# An antibody Fv against a peptidase inhibitor I78 family protein

The starting design was an antibody Fv modelled against a peptidase inhibitor I78 family protein from unclassified Alphaproteobacteria.

Target sequence: MAGSDMPESSMPGSDVDESDMSMGEEAAADEAAAGCQAAADALGVWIGKSYEEAKGDIEAGEGVAMIRVIRPDQAVTQDFRPDRLNVELDAEDNVTRIYCG

Starting design: VH: EVQLLESGGGLEQPGGSLRLSCVVSGFTVSELNFNWVRQAPGKGLEWVAIIIYEEGRKYHADSVKGRFTISRDDSKNTLFLQMNNLRAEDTAVYYCTTKVRYRGEPEISFWGQGTLVTVSS VL: DIVMTQSPLSLPVSPGEPASISCRSTQSLLYGGQNYLDWYLQKPGQSPQLLIYLASKRASGVPDRFSGSGSGTYFTLKISRVEAEDFGVYYCVQAFHDPTTFGQGTKLEIK

Numbering runs sequentially along each chain. Binder residues are labelled heavy or light, and all others belong to the target. The structures and outcomes are model predictions, so experiments might show something different.

The Fv sat mainly along one target loop. Heavy F27, L32, V100 and Y102 covered target Q74 to V76, heavy R101 made a backbone hydrogen bond with V76, and heavy N33 hydrogen-bonded to T77 and D79. Light Y31, Y36 and F96 gathered around target F80. Salt bridges joined heavy E54 to R81, heavy R57 to D5 and heavy R103 to E88.

## Round 1: heavy R57Y + heavy Y102H

This pair was predicted to bind far worse than the starting design. Heavy R57 had paired with D5 while lying near the like-charged R81, and heavy Y102 had rested on Q74 and A75. The variant could not be placed reliably, leaving its contacts unknown.

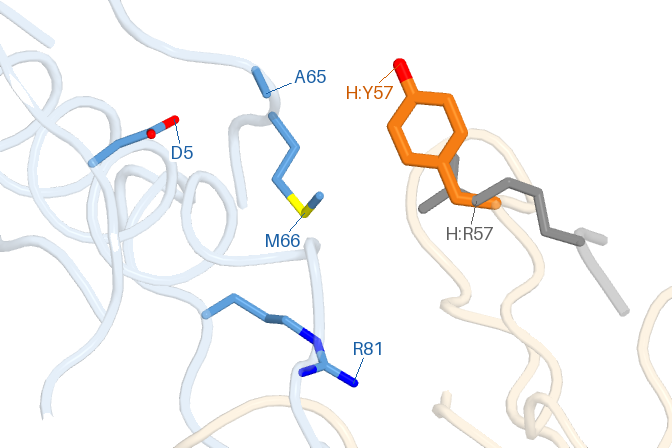
Heavy R57Y near target D5, M66 and R81, with the old side chain gray, the new one orange and target residues blue. Dashes in these pictures mark polar contacts in a single prediction; some don't hold up in repeat predictions, and the text doesn't count them.

## Round 2: heavy F27Y + light Y31G

These changes were predicted to impair binding severely. Heavy F27 had touched A75, while light Y31 had met A29 and F80 and hydrogen-bonded to D30. Glycine cannot replace a ring's packing, but without a dependable pose that explanation remained tentative.

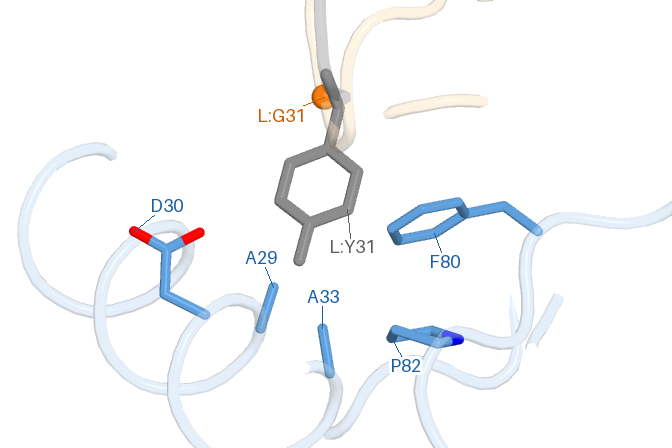
Light Y31G laid onto the earlier pose, near target A29, D30 and F80.

## Round 3: heavy V100F + heavy R103K

The result was a poorer predicted binder. It adopted a different pose, although heavy F100 still met A75. Heavy R103 had bridged to E88 and hydrogen-bonded to the backbone of I70 and L89, whereas lysine only grazed P72. Keeping the charge did not keep the contacts.

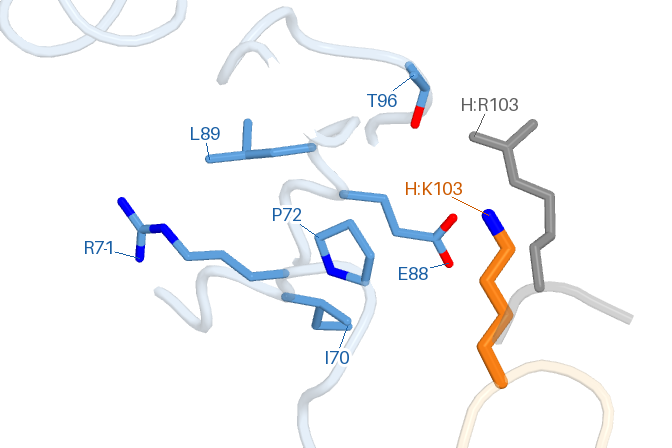
Heavy R103K among target I70, P72, E88 and L89.

## Round 4: heavy I52T + heavy R103L

This variant was predicted to bind better and became the best design so far. Heavy L103 traded arginine's polar bonds for packing against I70, R71, P72 and E88, suggesting that this patch accepts a compact hydrophobic group. Heavy T52 lost isoleucine's marginal contact with R81.

As the pose shifted, heavy K99 gained a backbone hydrogen bond with Q78, heavy R101 approached the like-charged R68, and light Y31 lost its bond to D30. Both changes were carried forward, and neither could be credited alone.

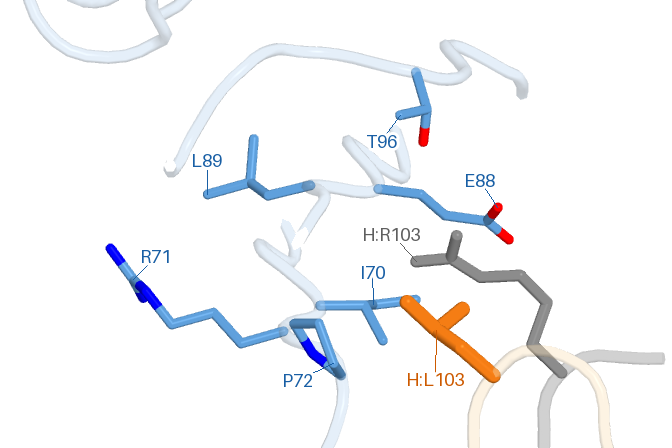
Heavy R103L beside target I70, R71, P72 and E88.

## Round 5: heavy E54R + heavy L103F

Binding was predicted to be much weaker than for the best design so far. Heavy E54 had touched M66 and paired with R81, but arginine merely brushed I67. Heavy F103 retained most of leucine's contacts. Reversing the charge beside R81 was a plausible cost, though it was not tested separately.

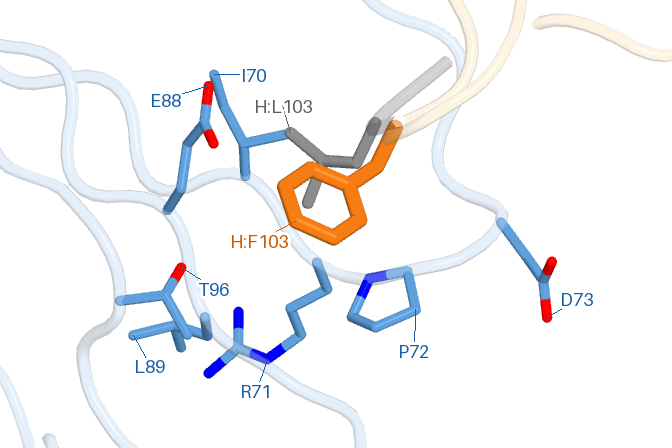
Heavy L103F beside target I70, P72 and E88.

## Round 6: heavy L32Y + heavy G56D

The pair was far inferior by the score. Heavy L32 had lain against V76 and T77, while tyrosine covered A75 and V76 and hydrogen-bonded to the A75 backbone. Heavy position 56 made no lasting contact either way. The shifted pose gave heavy E54 a salt bridge with R84 but put it near D79, a possible source of repulsion.

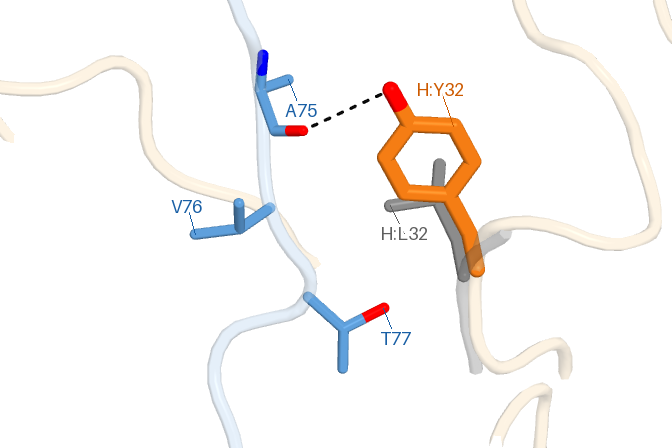
Heavy L32Y next to target A75, V76 and T77.

## Round 7: heavy L32M + heavy N35S

These changes gave a much poorer predicted binder. Heavy M32 added A75 to leucine's contacts, but heavy S35 lost asparagine's contact with target M1. Elsewhere, heavy V100 left A75 and heavy E54 again approached D79. The rearrangement may have outweighed the extra packing.

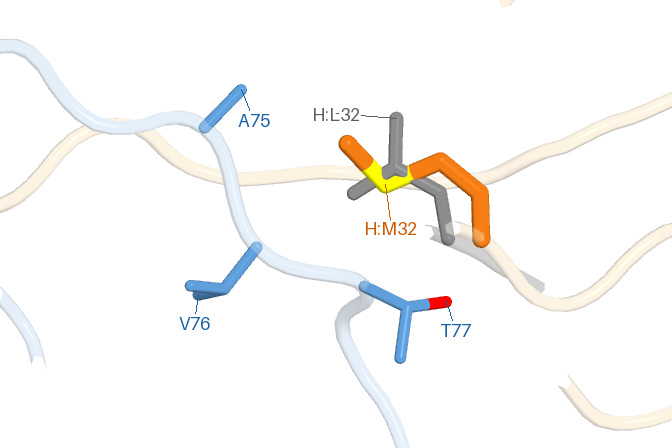
Heavy L32M along target A75, V76 and T77.

## Round 8: heavy L32F + heavy R101Y

The variant was predicted to bind more tightly, and both changes were kept. Heavy F32 covered A75 and V76 instead of V76 and T77. Heavy Y101 preserved the backbone bond with V76 and lay along V76, T77 and Q78. It gave up arginine's salt bridge with E88 and hydrogen bonds to target Q78 and Y99, but also removed a positive charge near R68. Aromatic packing and reduced repulsion may together have repaid those losses.

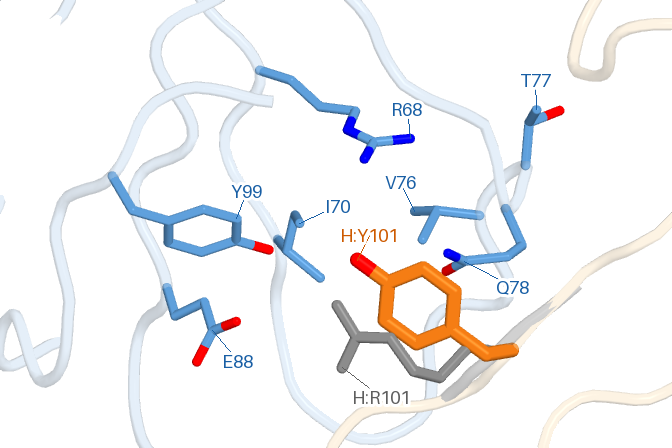
Heavy R101Y with target R68, V76, T77, Q78 and E88.

## Round 9: heavy F27N + heavy L103F

Predicted binding was far worse than for the round 8 design. Heavy F27 had rested on A75, and heavy L103 on I70, R71, P72 and E88. No trustworthy pose emerged to show whether the polar asparagine or the bulkier ring mattered more.

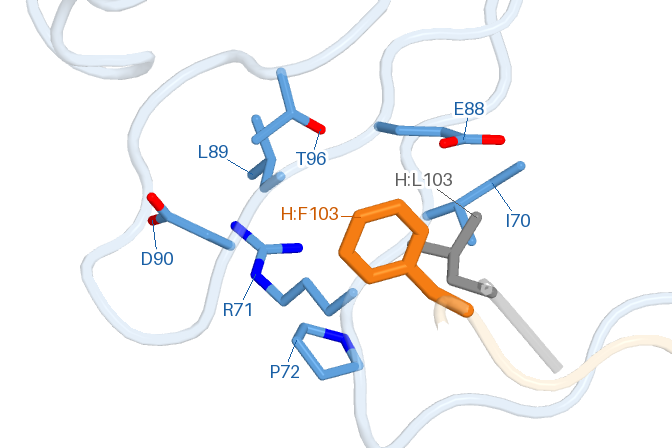
Heavy L103F near target I70, R71, P72 and E88.

## Round 10: heavy E55G + heavy Y102F

Predicted binding was about the same, and the pair was not adopted. Heavy G55 lost only glutamate's faint contact with P12. Heavy F102 covered D73, Q74 and A75 just as tyrosine had, suggesting that the hydroxyl contributed little.

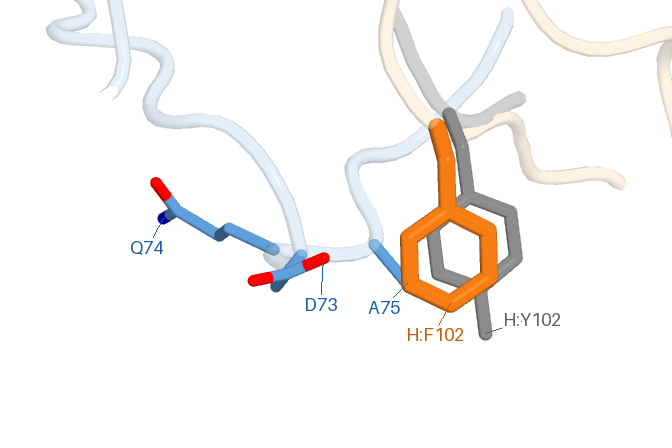
Heavy Y102F against target D73, Q74 and A75.

## Round 11: heavy F32S + light D98W

This combination was predicted to bind far more weakly. Heavy S32 only skimmed T77, where phenylalanine had covered A75 and V76. Neither residue at light position 98 held a steady contact, so the missing hydrophobic cover was the more evident possible cause.

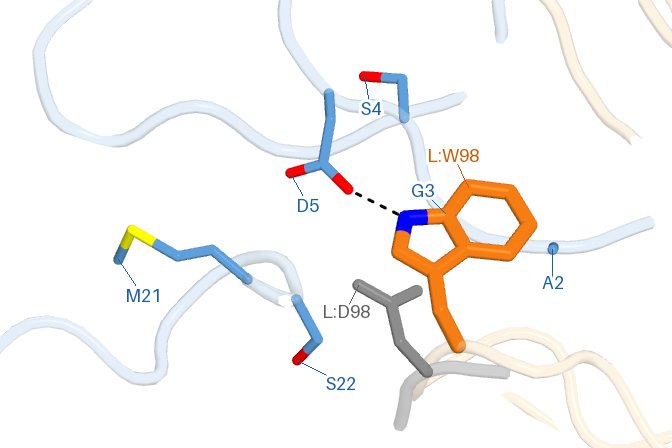
Light D98W near target A2 to D5, M21 and S22, with the old binder laid onto the new pose.

## Round 12: heavy Y101G + heavy Y102F

The design was markedly inferior by the score. Heavy G101 kept the backbone bond with V76 but lost the ring's packing along V76 to Q78, and heavy F27, V100 and E107 also lost interactions. Heavy F102 kept its contacts and had been tolerated in round 10, which pointed to the glycine as the likelier cause.

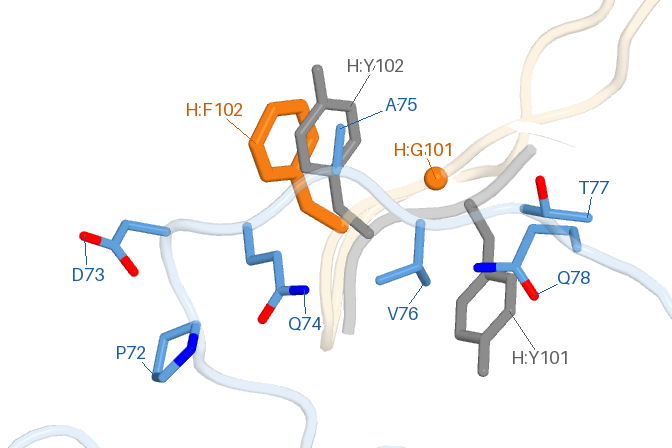
Heavy Y101G + heavy Y102F along target P72 to Q78.

## Round 13: heavy V100H + heavy L103E

Together these were predicted to impair binding greatly. Heavy V100 had touched V76, and heavy L103 had occupied the patch around I70 and E88. Glutamate might be repelled by E88, but the pose was too uncertain to confirm this.

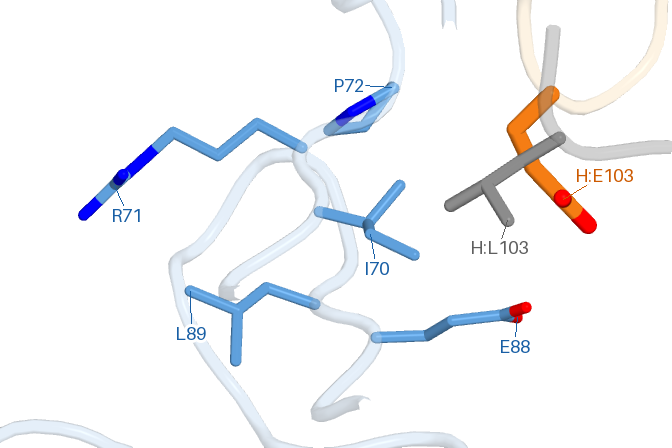
Heavy L103E near target I70, P72 and E88.

## Round 14: heavy E31F + light Y31I

A far poorer predicted binder resulted. Heavy position 31 scarcely reached T77 before or after. Light I31 lost tyrosine's contact with F80, which hinted, as in round 2, that the ring was useful there.

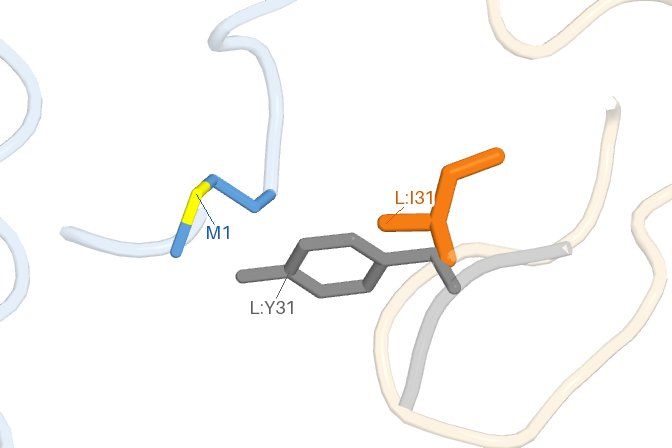
Light Y31I and target M1, with the old binder laid onto the new pose.

## Round 15: heavy E55G + light A95F

These changes were predicted to improve binding, and both entered the best design so far. Light A95 had made no stable contact, whereas phenylalanine reached Q78 and D79. Heavy G55 again gave up the slight contact with P12. Since that change had belonged to a neutral pair in round 10, the added ring probably helped by filling unused space.

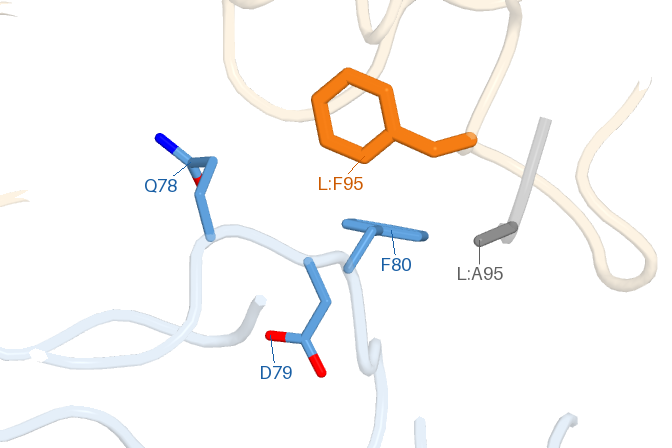
Light A95F beside target Q78, D79 and F80.

## Round 16: heavy L103Y + light L54G

The variant was predicted to bind worse than the round 15 design. Heavy Y103 kept leucine's contacts with I70, P72 and E88 and added a hydrogen bond to T96. Light G54 lost a glancing contact with Q78, and heavy Y101 came away from T77. The new bond apparently could not offset the other effects.

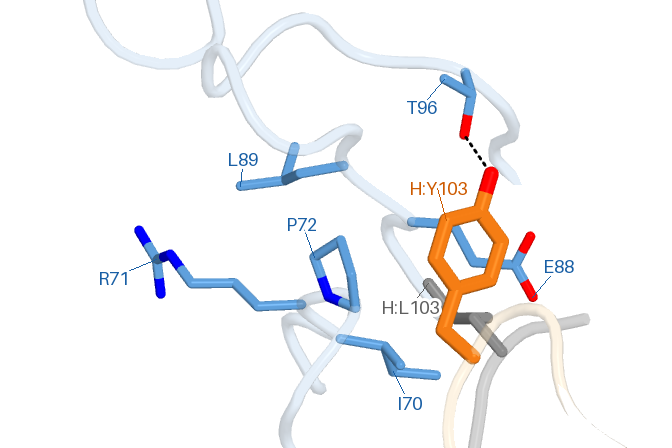
Heavy L103Y with target I70, P72, E88 and T96.

## Round 17: heavy R57Y + heavy K58R

Predicted binding was essentially unchanged, so neither change was kept. Heavy Y57 removed a positive charge near R81 and just reached E8, while heavy R58 lost lysine's faint contact with S19. Neither formed a substantial new interaction.

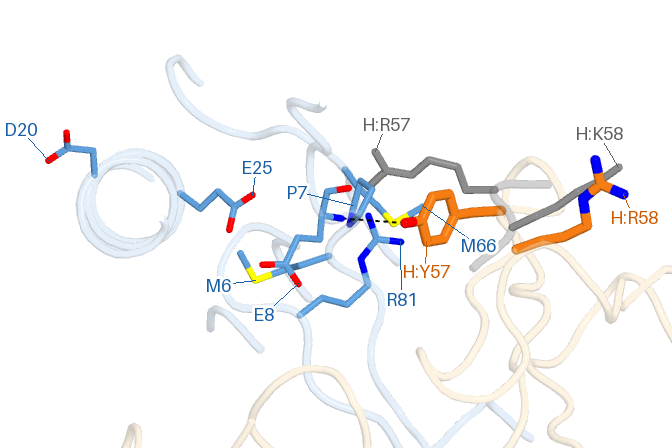
Heavy R57Y + heavy K58R near target E8, D20 and R81.

## The final design

The best design overall came from round 15 and was predicted to bind far better than the start, with a confidently modelled interface. It carried heavy L32F + I52T + E55G + R101Y + R103L and light A95F.

Final sequence: VH: EVQLLESGGGLEQPGGSLRLSCVVSGFTVSEFNFNWVRQAPGKGLEWVAIITYEGGRKYHADSVKGRFTISRDDSKNTLFLQMNNLRAEDTAVYYCTTKVYYLGEPEISFWGQGTLVTVSS VL: DIVMTQSPLSLPVSPGEPASISCRSTQSLLYGGQNYLDWYLQKPGQSPQLLIYLASKRASGVPDRFSGSGSGTYFTLKISRVEAEDFGVYYCVQFFHDPTTFGQGTKLEIK

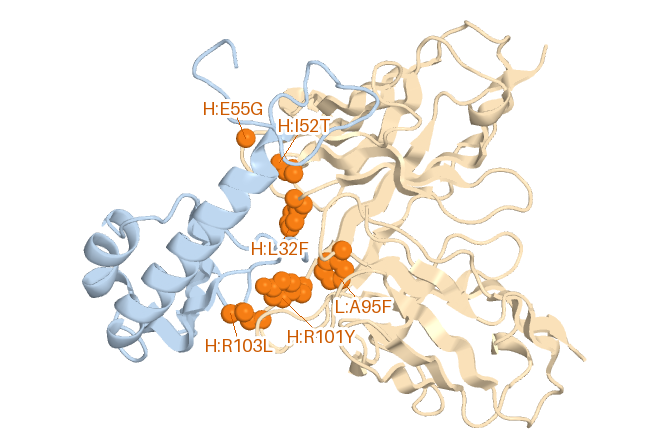
The final complex, with the target pale blue, the binder pale orange and side chains that differ from the start as orange spheres.

## What this target wants from a binder

The predictions favored hydrophobic and aromatic cover along target D73 to F80. Heavy F27, F32, V100, Y101 and Y102 covered the stretch up to Q78, light F95 met Q78 and D79, and light Y31, Y36 and F96 surrounded target F80. Beside that loop, target I70, P72 and E88 appeared best suited by leucine at heavy position 103.

Polar contacts complemented this packing. Heavy K99 and Y101 paired with the loop's backbone, heavy N33 bonded to T77 and D79, heavy Y53 bonded to R84, and the acidic heavy E54 faced R81.

The predictions disfavored variants that removed rings at heavy 27, 32 or 101 or light 31, reversed the charge at heavy 54, or replaced heavy L103 with an aromatic or acidic residue. At heavy 32, the pair containing phenylalanine was favored, while those containing tyrosine, methionine or serine were not. Because changes always came in pairs, these preferences for single positions remain inferences.